The starting design is a 126-residue nanobody (VHH) directed at a DUF3303 domain-containing protein, and modelling cannot place it on that target with any confidence. All structures and effects on binding described here are computed estimates, and none has been tested by experiment.

Target sequence: MDAAILVHMKEGKTYEDWEELMLNAYDNRKEVEDGKIVYGKANDNTAIILRFDFDPAEMAKRLEDLEFMERVAEVVESREMFSLSPMQRP

Starting nanobody: QVQLVESGGGLVQAGGSLRLSCAASGLTSSLLAMAWFRRAPGKEREFVAAITSSGSRTYYADSVKGRFTISRDHAKNTVSLQMNSLRPEDTAVYYCAAAPLLDRWSVGSESEYKYWGQGTRVTVSA

This is the structural model for those sequences.
Amino acid sequence: MDAAILVHMKEGKTYEDWEELMLNAYDNRKEVEDGKIVYGKANDNTAIILRFDFDPAEMAKRLEDLEFMERVAEVVESREMFSLSPMQRP
Amino acid sequence: QVQLVESGGGLVQAGGSLRLSCAASGLTSSLLAMAWFRRAPGKEREFVAAITSSGSRTYYADSVKGRFTISRDHAKNTVSLQMNSLRPEDTAVYYCAAAPLLDRWSVGSESEYKYWGQGTRVTVSA
Repeated sequence: MDAAILVHMKEGKTYEDWEELMLNAYDNRKEVEDGKIVYGKANDNTAIILRFDFDPAEMAKRLEDLEFMERVAEVVESREMFSLSPMQRP
Repeated sequence: QVQLVESGGGLVQAGGSLRLSCAASGLTSSLLAMAWFRRAPGKEREFVAAITSSGSRTYYADSVKGRFTISRDHAKNTVSLQMNSLRPEDTAVYYCAAAPLLDRWSVGSESEYKYWGQGTRVTVSA
């Protein structure tokens, strides 16, 4: 599946705090190198992630990883997740 | 281990008010986002309200917007639901729930919440 995620950080946390967390999780560095993750700073407290060809079963497994999700919660206040599909050209 | 204990349920007349509380305990419980769900007799459990761990964002079901207020007290590690202008259709068992993180588009989904309380009964008489 392809997805876009807006990440809203907690007050007092930085984009760099989130970036370090994201890159050190699972195989994310490799996925960035392979172009399966594209990410960037949207503003001072918001990041955006695009994920391509992400296995829905792996996504579900990671959401049940409470130790990891608790670490995420130290940096991230909330998120907005969108599914992506190819744009239909007029 | 996170534990959630609801309190404040009871019998109230239509038009009245009631305040529910949810006490959270356990490791990292102060970092959790919290929500209220309810189950009316013969119905599926439905979303009522949610609040982020810092309290900076709140979300409400349309049916309770303007009448219910969710808030949290970090010093006491509690979340409260102030219910005003109660109606008989608000009669339900109210459950406190918690998750590490809220997704705006799925805050109303039970599957987003990892920890649940046992519920407290609210009855609104005509």

Residues are numbered sequentially along each chain, not by an antibody scheme. All mutations are in the binder, and each variant is compared with its parent sequence, the best design up to that point.

## Variant 1: positions 33 and 105

Ala33→Asn/Trp105→Ser is a poorer predicted binder than the parent sequence and is not kept. It adds an amide to CDR1 and trades a large aromatic ring in CDR3 for a small polar group. Neither design has a reliable placement on the target, so no particular contact can be blamed.

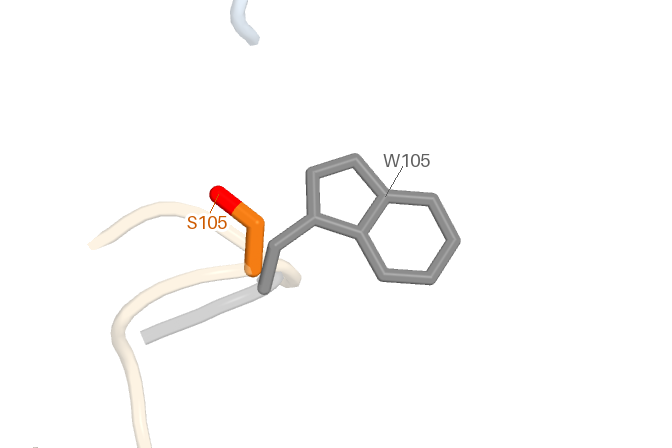
Trp105→Ser, with the old side chain in gray, the new one in orange and the parent laid onto the variant's pose; target residues, blue in other close-ups, are too distant to be drawn. In every panel, a dashed line is a polar contact in that particular model; the text follows the consensus of the predictions, so the two can differ.

## Variant 2: position 52

Thr52→Ser is inferior by the score and is dropped. This CDR2 mutation keeps the hydroxyl and removes only a methyl group. Threonine's branched shape may help packing or steady the loop, but the binding mode is uncertain with either residue.

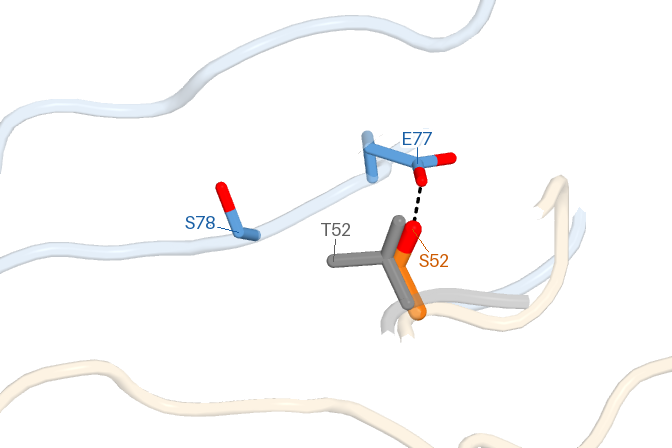
Thr52→Ser, shown with target residues Glu77 and Ser78.

## Variant 3: positions 52 and 103

Thr52→Arg/Asp103→Ile is expected to be a weaker binder, so the parent sequence stands. A long basic side chain enters CDR2 while CDR3 exchanges an acid for a hydrophobic residue, making the loops more positive overall. No dependable complex emerges, and the two effects cannot be separated.

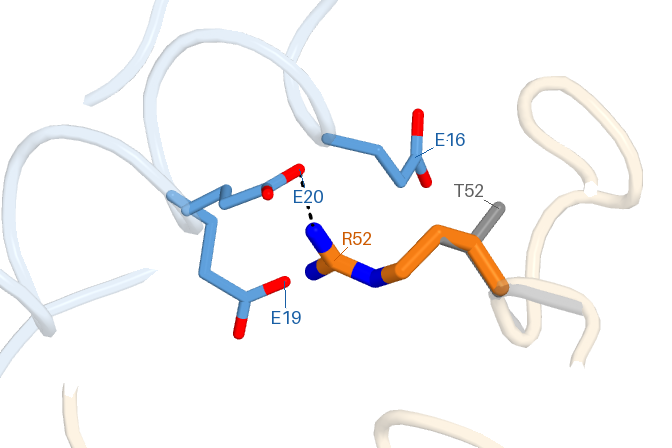
Thr52→Arg with target residues Glu16, Glu19 and Glu20, the parent laid onto the variant's pose.

## Variant 4: position 101

Leu101→Trp gives a poorer predicted binder and is set aside. The CDR3 position stays hydrophobic but takes on a much larger, rigid ring. The extra nonpolar surface does not settle the nanobody on the target, and there are no trustworthy contacts to explain the decline.

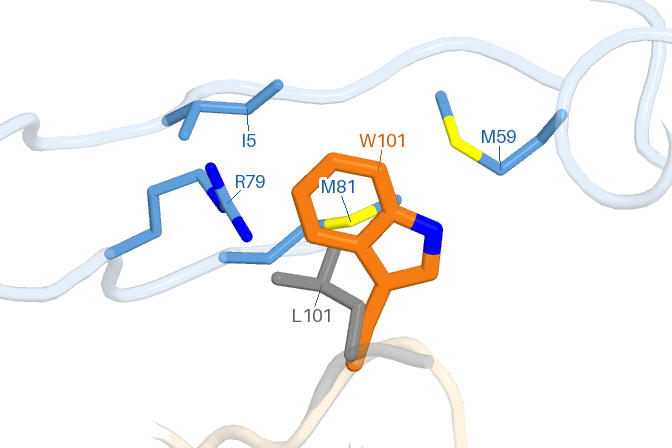
Leu101→Trp with target residues Ile5, Met59, Arg79 and Met81, the parent superposed on the variant's pose.

## Variant 5: position 56

With Ser56→Gly, the design is inferior by the score, and serine is retained. Glycine removes a hydroxyl from CDR2 and frees the backbone. A looser loop could be more costly to order on binding, although this is only an inference while the placement remains unresolved.

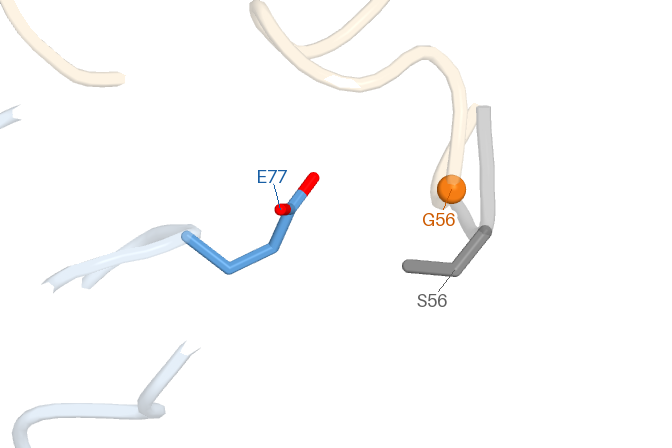
Ser56→Gly, shown with target residue Glu77.

## Variant 6: positions 59 and 103

Tyr59→Asn/Asp103→Val is expected to bind more weakly and is not carried forward. CDR2 loses an aromatic ring, and a CDR3 carboxylate gives way to a small branched hydrocarbon. The orientation on the target is doubtful before and after, leaving the cause open.

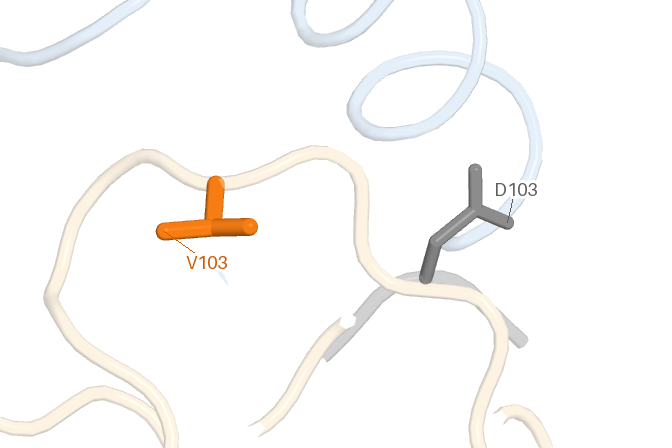
Asp103→Val, with the parent laid onto the variant's pose and no target residue near enough to draw.

## Variant 7: positions 53 and 103

The pair Ser53→Leu/Asp103→His yields a poorer predicted binder and is discarded. Leucine replaces a small hydrogen-bonding group in CDR2 with nonpolar bulk, and histidine removes a negative charge from CDR3. Either could be responsible, and neither design docks convincingly.

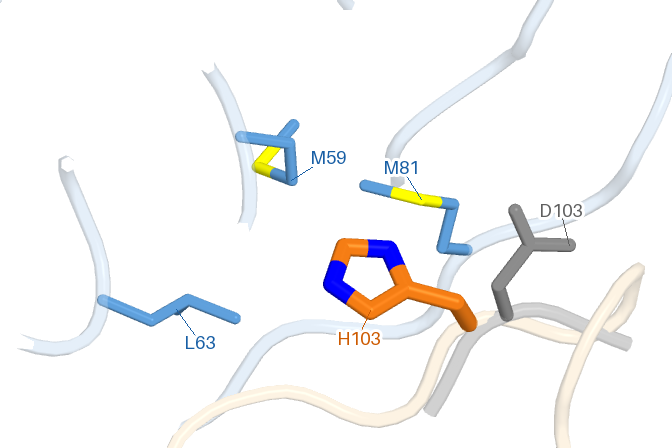
Asp103→His with target residues Met59, Leu63 and Met81, the parent overlaid on the variant's pose.

## Variant 8: positions 100 and 101

By the score, Pro100→Ala/Leu101→Lys is inferior, and the parent sequence is unchanged. These adjacent CDR3 mutations lift proline's backbone restraint and put a charge where a hydrophobic side chain was. The nanobody still lacks a defined site, so the result cannot be traced to contacts.

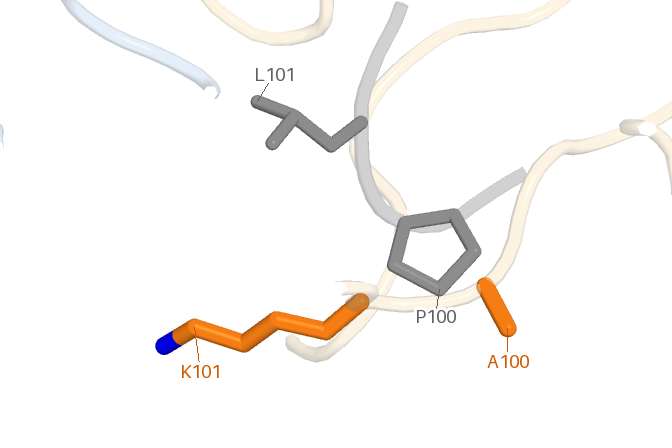
Pro100→Ala/Leu101→Lys, with the parent laid onto the variant's pose and no target residue within drawing range.

## Variant 9: position 102

Leu102→Val is expected to be a weaker binder, so leucine stays. Valine keeps this part of CDR3 nonpolar but is shorter and branches closer to the backbone. Reach or loop shape may therefore matter, though neither model is certain enough to say which.

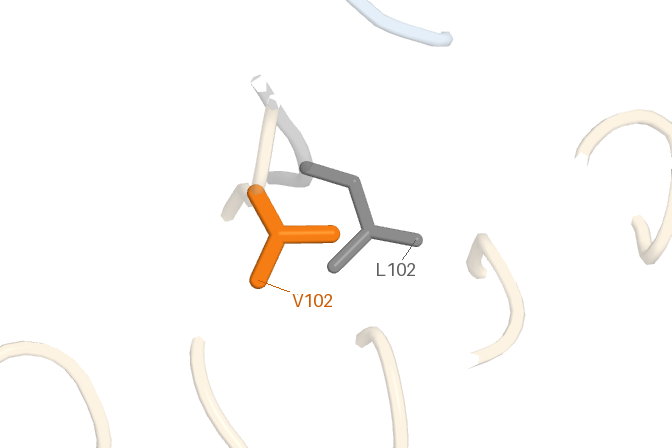
Leu102→Val, with no target residue close enough to be shown.

## Variant 10: positions 55 and 103

Gly55→Ile/Asp103→Ser is a poorer predicted binder and is dropped. Isoleucine restricts a CDR2 backbone where glycine may ease a turn, while serine shortens and neutralizes the CDR3 side chain. The complex remains ill defined and offers no structural explanation.

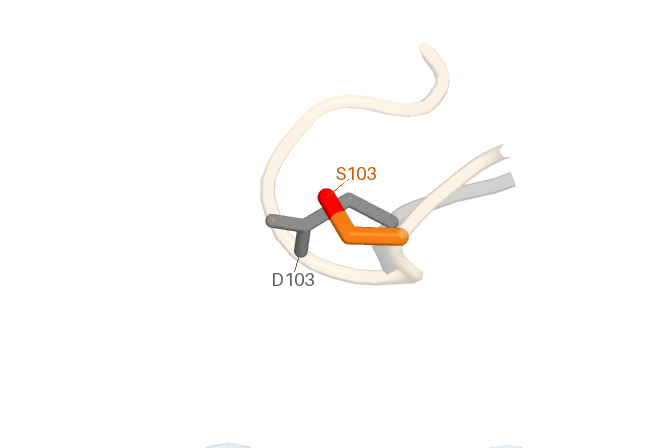
Asp103→Ser, with the parent superposed on the variant's pose and no target residue near enough to appear.

## Variant 11: position 103

Asp103→Tyr is inferior by the score and is not adopted. Unlike the earlier replacements of this CDR3 aspartate, it comes alone, so the decline belongs to this position. Together with the isoleucine, valine, histidine and serine variants, it suggests that the acid is useful, although none of these designs is reliably placed.

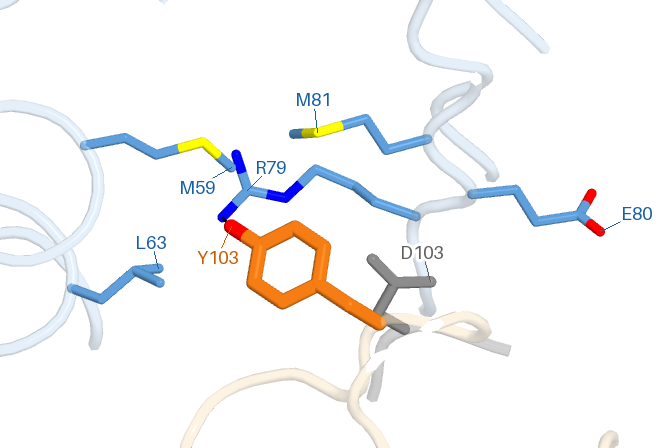
Asp103→Tyr, shown with target residues Met59, Leu63, Arg79, Glu80 and Met81.

## Variant 12: positions 54 and 56

Weaker binding is expected of Ser54→Asp/Ser56→Thr, and the starting design remains the parent sequence. The mutations add a negative charge and a methyl group to the serine-rich part of CDR2. With the binding mode still unsettled, contacts do not account for the outcome.

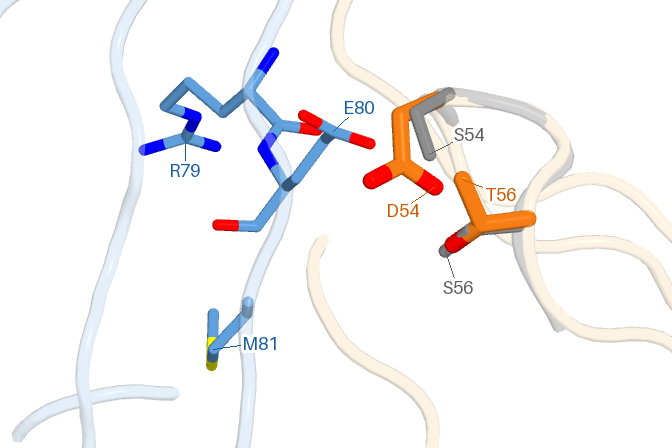
Ser54→Asp/Ser56→Thr with target residues Arg79, Glu80 and Met81, the parent laid onto the variant's pose.

## Variant 13: position 104

Arg104→Asn is a far better predicted binder and becomes the parent sequence. With arginine at this CDR3 position the nanobody has no credible placement, whereas with asparagine it settles against a strand of the target. Binder Asn104 rests against target Glu80 and forms a hydrogen bond to the backbone of target Met81.

A short, neutral amide is well suited to pairing with backbone groups at close range. Arginine might seem a natural partner for Glu80, but its length may keep the loop from approaching the strand, and its charge may be unwelcome beside target Arg79. These reasons are inferences, but the gain itself belongs to this single mutation.

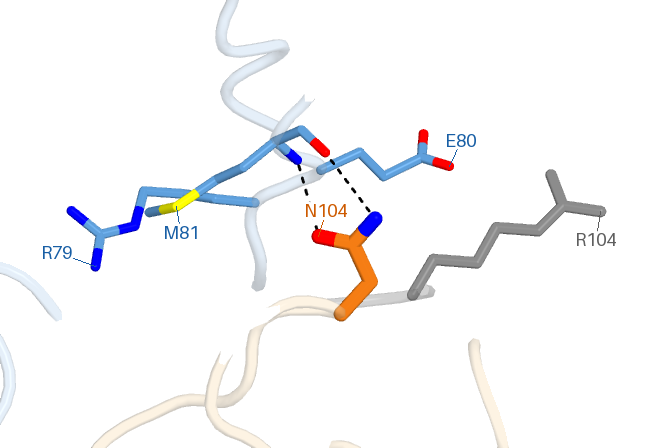
Arg104→Asn, shown with target residues Arg79, Glu80 and Met81.

## Variant 14: positions 53 and 54

With Ser53→His/Ser54→Tyr, the modelled interface deteriorates sharply, and both serines are kept. In the parent sequence these two CDR2 side chains each hydrogen-bond to target Glu77, as does the backbone of Ser54. The variant can no longer be positioned with confidence.

Small hydroxyl groups can gather closely around a carboxylate. Histidine and tyrosine can also donate hydrogen bonds, but their rings are probably too bulky to preserve that arrangement. The share of each mutation in the loss is unknown.

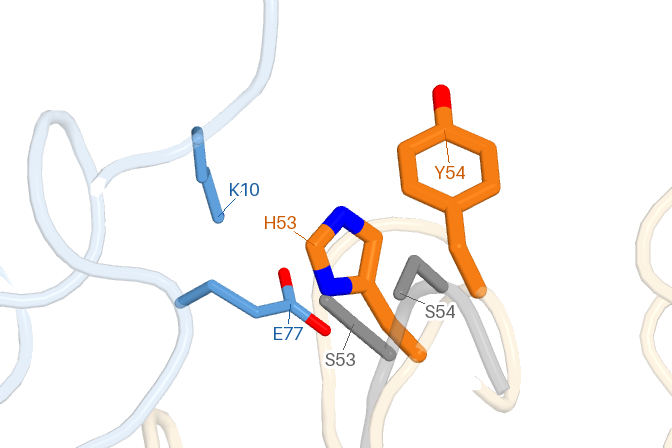
Ser53→His/Ser54→Tyr with target residues Lys10 and Glu77, the variant laid onto the parent's pose.

## Variant 15: positions 100 and 114

Pro100→Arg/Lys114→Ala is expected to be a stronger binder, and both CDR3 mutations are carried forward. In the parent sequence, Pro100 lies against target Met69 and Glu70 in a helix, while Lys114 contacts target Leu66 and forms a salt bridge with Glu70. In the variant, Arg100 takes over that salt bridge, lies along Glu70 and Ala73, and makes a backbone hydrogen bond to target Lys10. Ala114 has no persistent contact.

The rest of the interface adjusts. Binder Leu101 leaves target Met69 and gains contact with Glu77, and backbone-to-backbone hydrogen bonds form between binder Leu102 and target Glu77 and between binder Asn104 and target Arg79. In CDR2, Thr52 and Arg57 lose their hydrogen bonds to target Glu77 and Ser78, respectively. Closer pairing of CDR3 with the target strand plausibly outweighs these losses, but neither mutation can be credited alone.

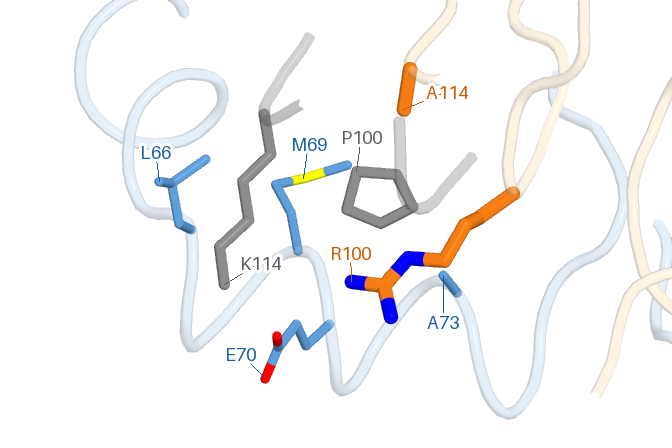
Pro100→Arg/Lys114→Ala, shown with target residues Leu66, Met69, Glu70 and Ala73.

## Variant 16: positions 53 and 100

Ser53→Tyr/Arg100→Val is far inferior by the score and is rejected. The parent sequence uses Ser53 to hydrogen-bond to target Glu77, and Arg100 to engage target Lys10, Glu70 and Ala73, whereas the variant has no well-defined binding mode. Tyrosine may crowd the CDR2 site, and valine has neither the reach nor the charge to pair with Glu70. Two parts of the interface change together, so either could drive the loss.

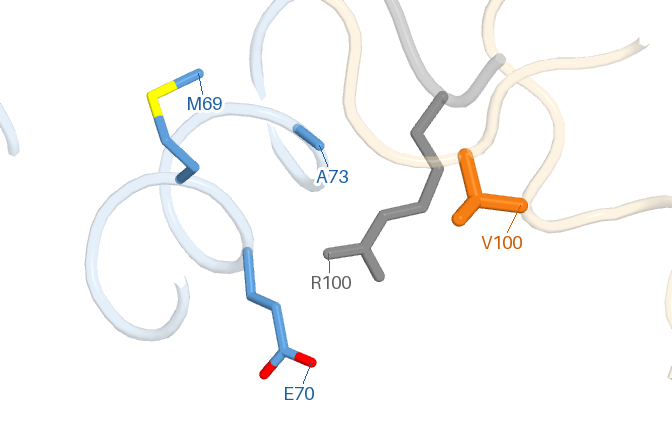
Arg100→Val with target residues Met69, Glu70 and Ala73, the variant superposed on the parent's pose.

## Variant 17: position 100

Arg100→Leu is a far poorer predicted binder, so arginine stays. The parent's salt bridge to target Glu70 becomes impossible, and the nanobody loses its defined placement. Leucine could in principle supply nonpolar contact with target Ala73, so hydrophobic bulk alone appears insufficient here.

Proline at this position is compatible with a defined complex while binder Lys114 pairs with Glu70. With Ala114 in place, removing arginine leaves neither position able to offer that acid a positive charge, which may explain the size of the drop.

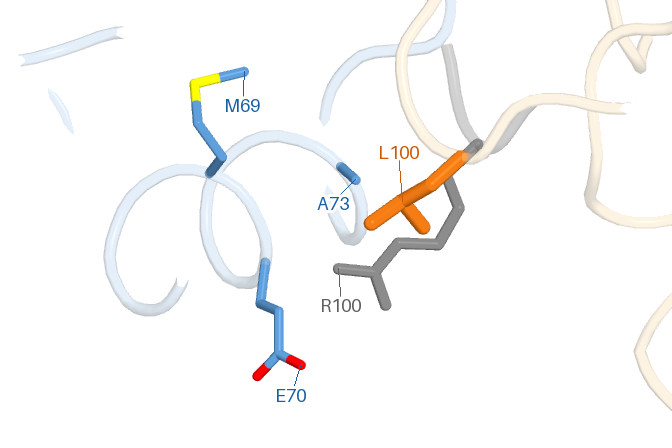
Arg100→Leu with target residues Met69, Glu70 and Ala73, the variant laid onto the parent's pose.

## Variant 18: positions 31 and 56

Leu31→Ser/Ser56→Lys is superior by the score and becomes the parent sequence. In CDR1, residue 31 only grazes target Lys10, whether it is leucine or serine. In CDR2, the hydrogen bond from Ser56 to target Glu77 is lost, and Lys56 makes just marginal contact with target Asn45.

These contacts do not explain the gain. Serine may suit an exposed position better than leucine, and lysine may complement the target's overall negative charge, but neither mutation is examined alone.

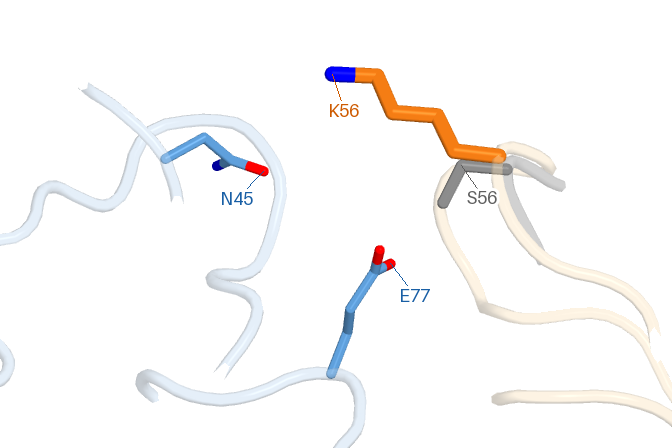
Ser56→Lys, shown with target residues Asn45 and Glu77.

## Variant 19: positions 57 and 100

Under Arg57→Asn/Arg100→Tyr, the modelled interface deteriorates greatly, and the parent sequence is retained. In the parent, Arg57 of CDR2 lies against target His8 and hydrogen-bonds to it, while Arg100 of CDR3 contacts target Glu70 and Ala73 and makes a backbone hydrogen bond to Lys10. In the variant, Asn57 merely brushes target Ser78, and Tyr100 scarcely reaches Ala73. The nanobody shifts, and its Thr52 no longer rests on target Glu77.

The loss of two long, positively charged side chains probably loosens the hold on this acidic target. Position 100 is already sensitive to a single mutation, so the separate cost at position 57 is uncertain.

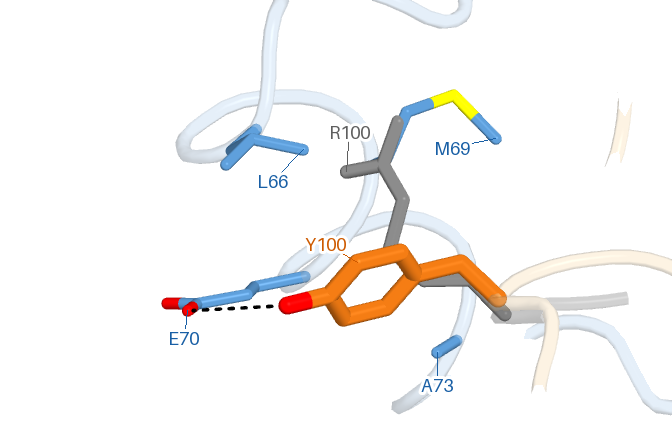
Arg100→Tyr with target residues Leu66, Met69, Glu70 and Ala73, the parent laid onto the variant's pose.

## The final design and what the target favors

The best design is variant 18, which carries Leu31→Ser/Ser56→Lys/Pro100→Arg/Arg104→Asn/Lys114→Ala. It is a far better predicted binder than the starting design, and its interface is modelled with moderate confidence.

Final nanobody: QVQLVESGGGLVQAGGSLRLSCAASGLTSSSLAMAWFRRAPGKEREFVAAITSSGKRTYYADSVKGRFTISRDHAKNTVSLQMNSLRPEDTAVYYCAAARLLDNWSVGSESEYAYWGQGTRVTVSA

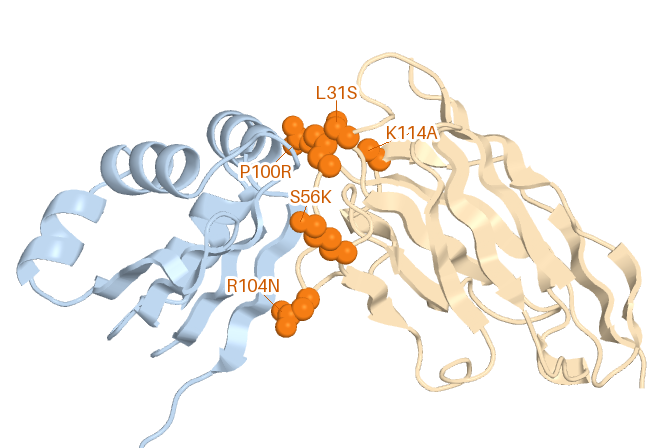
The whole final complex, with the target in pale blue, the binder in pale orange and the side chains that differ from the start as orange spheres.

The predictions favor a binder whose CDR3 runs along the target strand from Glu77 to Met81. Binder Leu102 pairs backbone to backbone with target Glu77 and Arg79, and Asn104 continues along Arg79, Glu80 and Met81. A compact amide at position 104, in place of arginine, is the clearest single gain. Around it, the models favor an acid at 103, which forms a salt bridge with target Arg79, and leucine at both 101 and 102, with Leu101 against target Val76 and Glu77. Binder Trp105 lays its ring over target Arg79 and Met81, although its contribution is never isolated.

In CDR2, the predictions favor small hydroxyl-bearing residues around target Glu77, with Thr52 packing against it and Ser53 and Ser54 supplying hydrogen bonds. Long basic side chains complete the interface, with binder Arg57 at target His8 and Arg100 at Glu70 and Ala73 of the target helix. The final model retains that helix contact, though not the salt bridge seen earlier. Ser31 and Lys56 are favored as a pair but lie at the margin.

On this computed evidence, the changes to avoid are bulky residues at 53 and 54, uncharged replacements for Arg100 once Lys114 is gone, tryptophan at 101, valine at 102, loss of the acid at 103 and arginine at 104.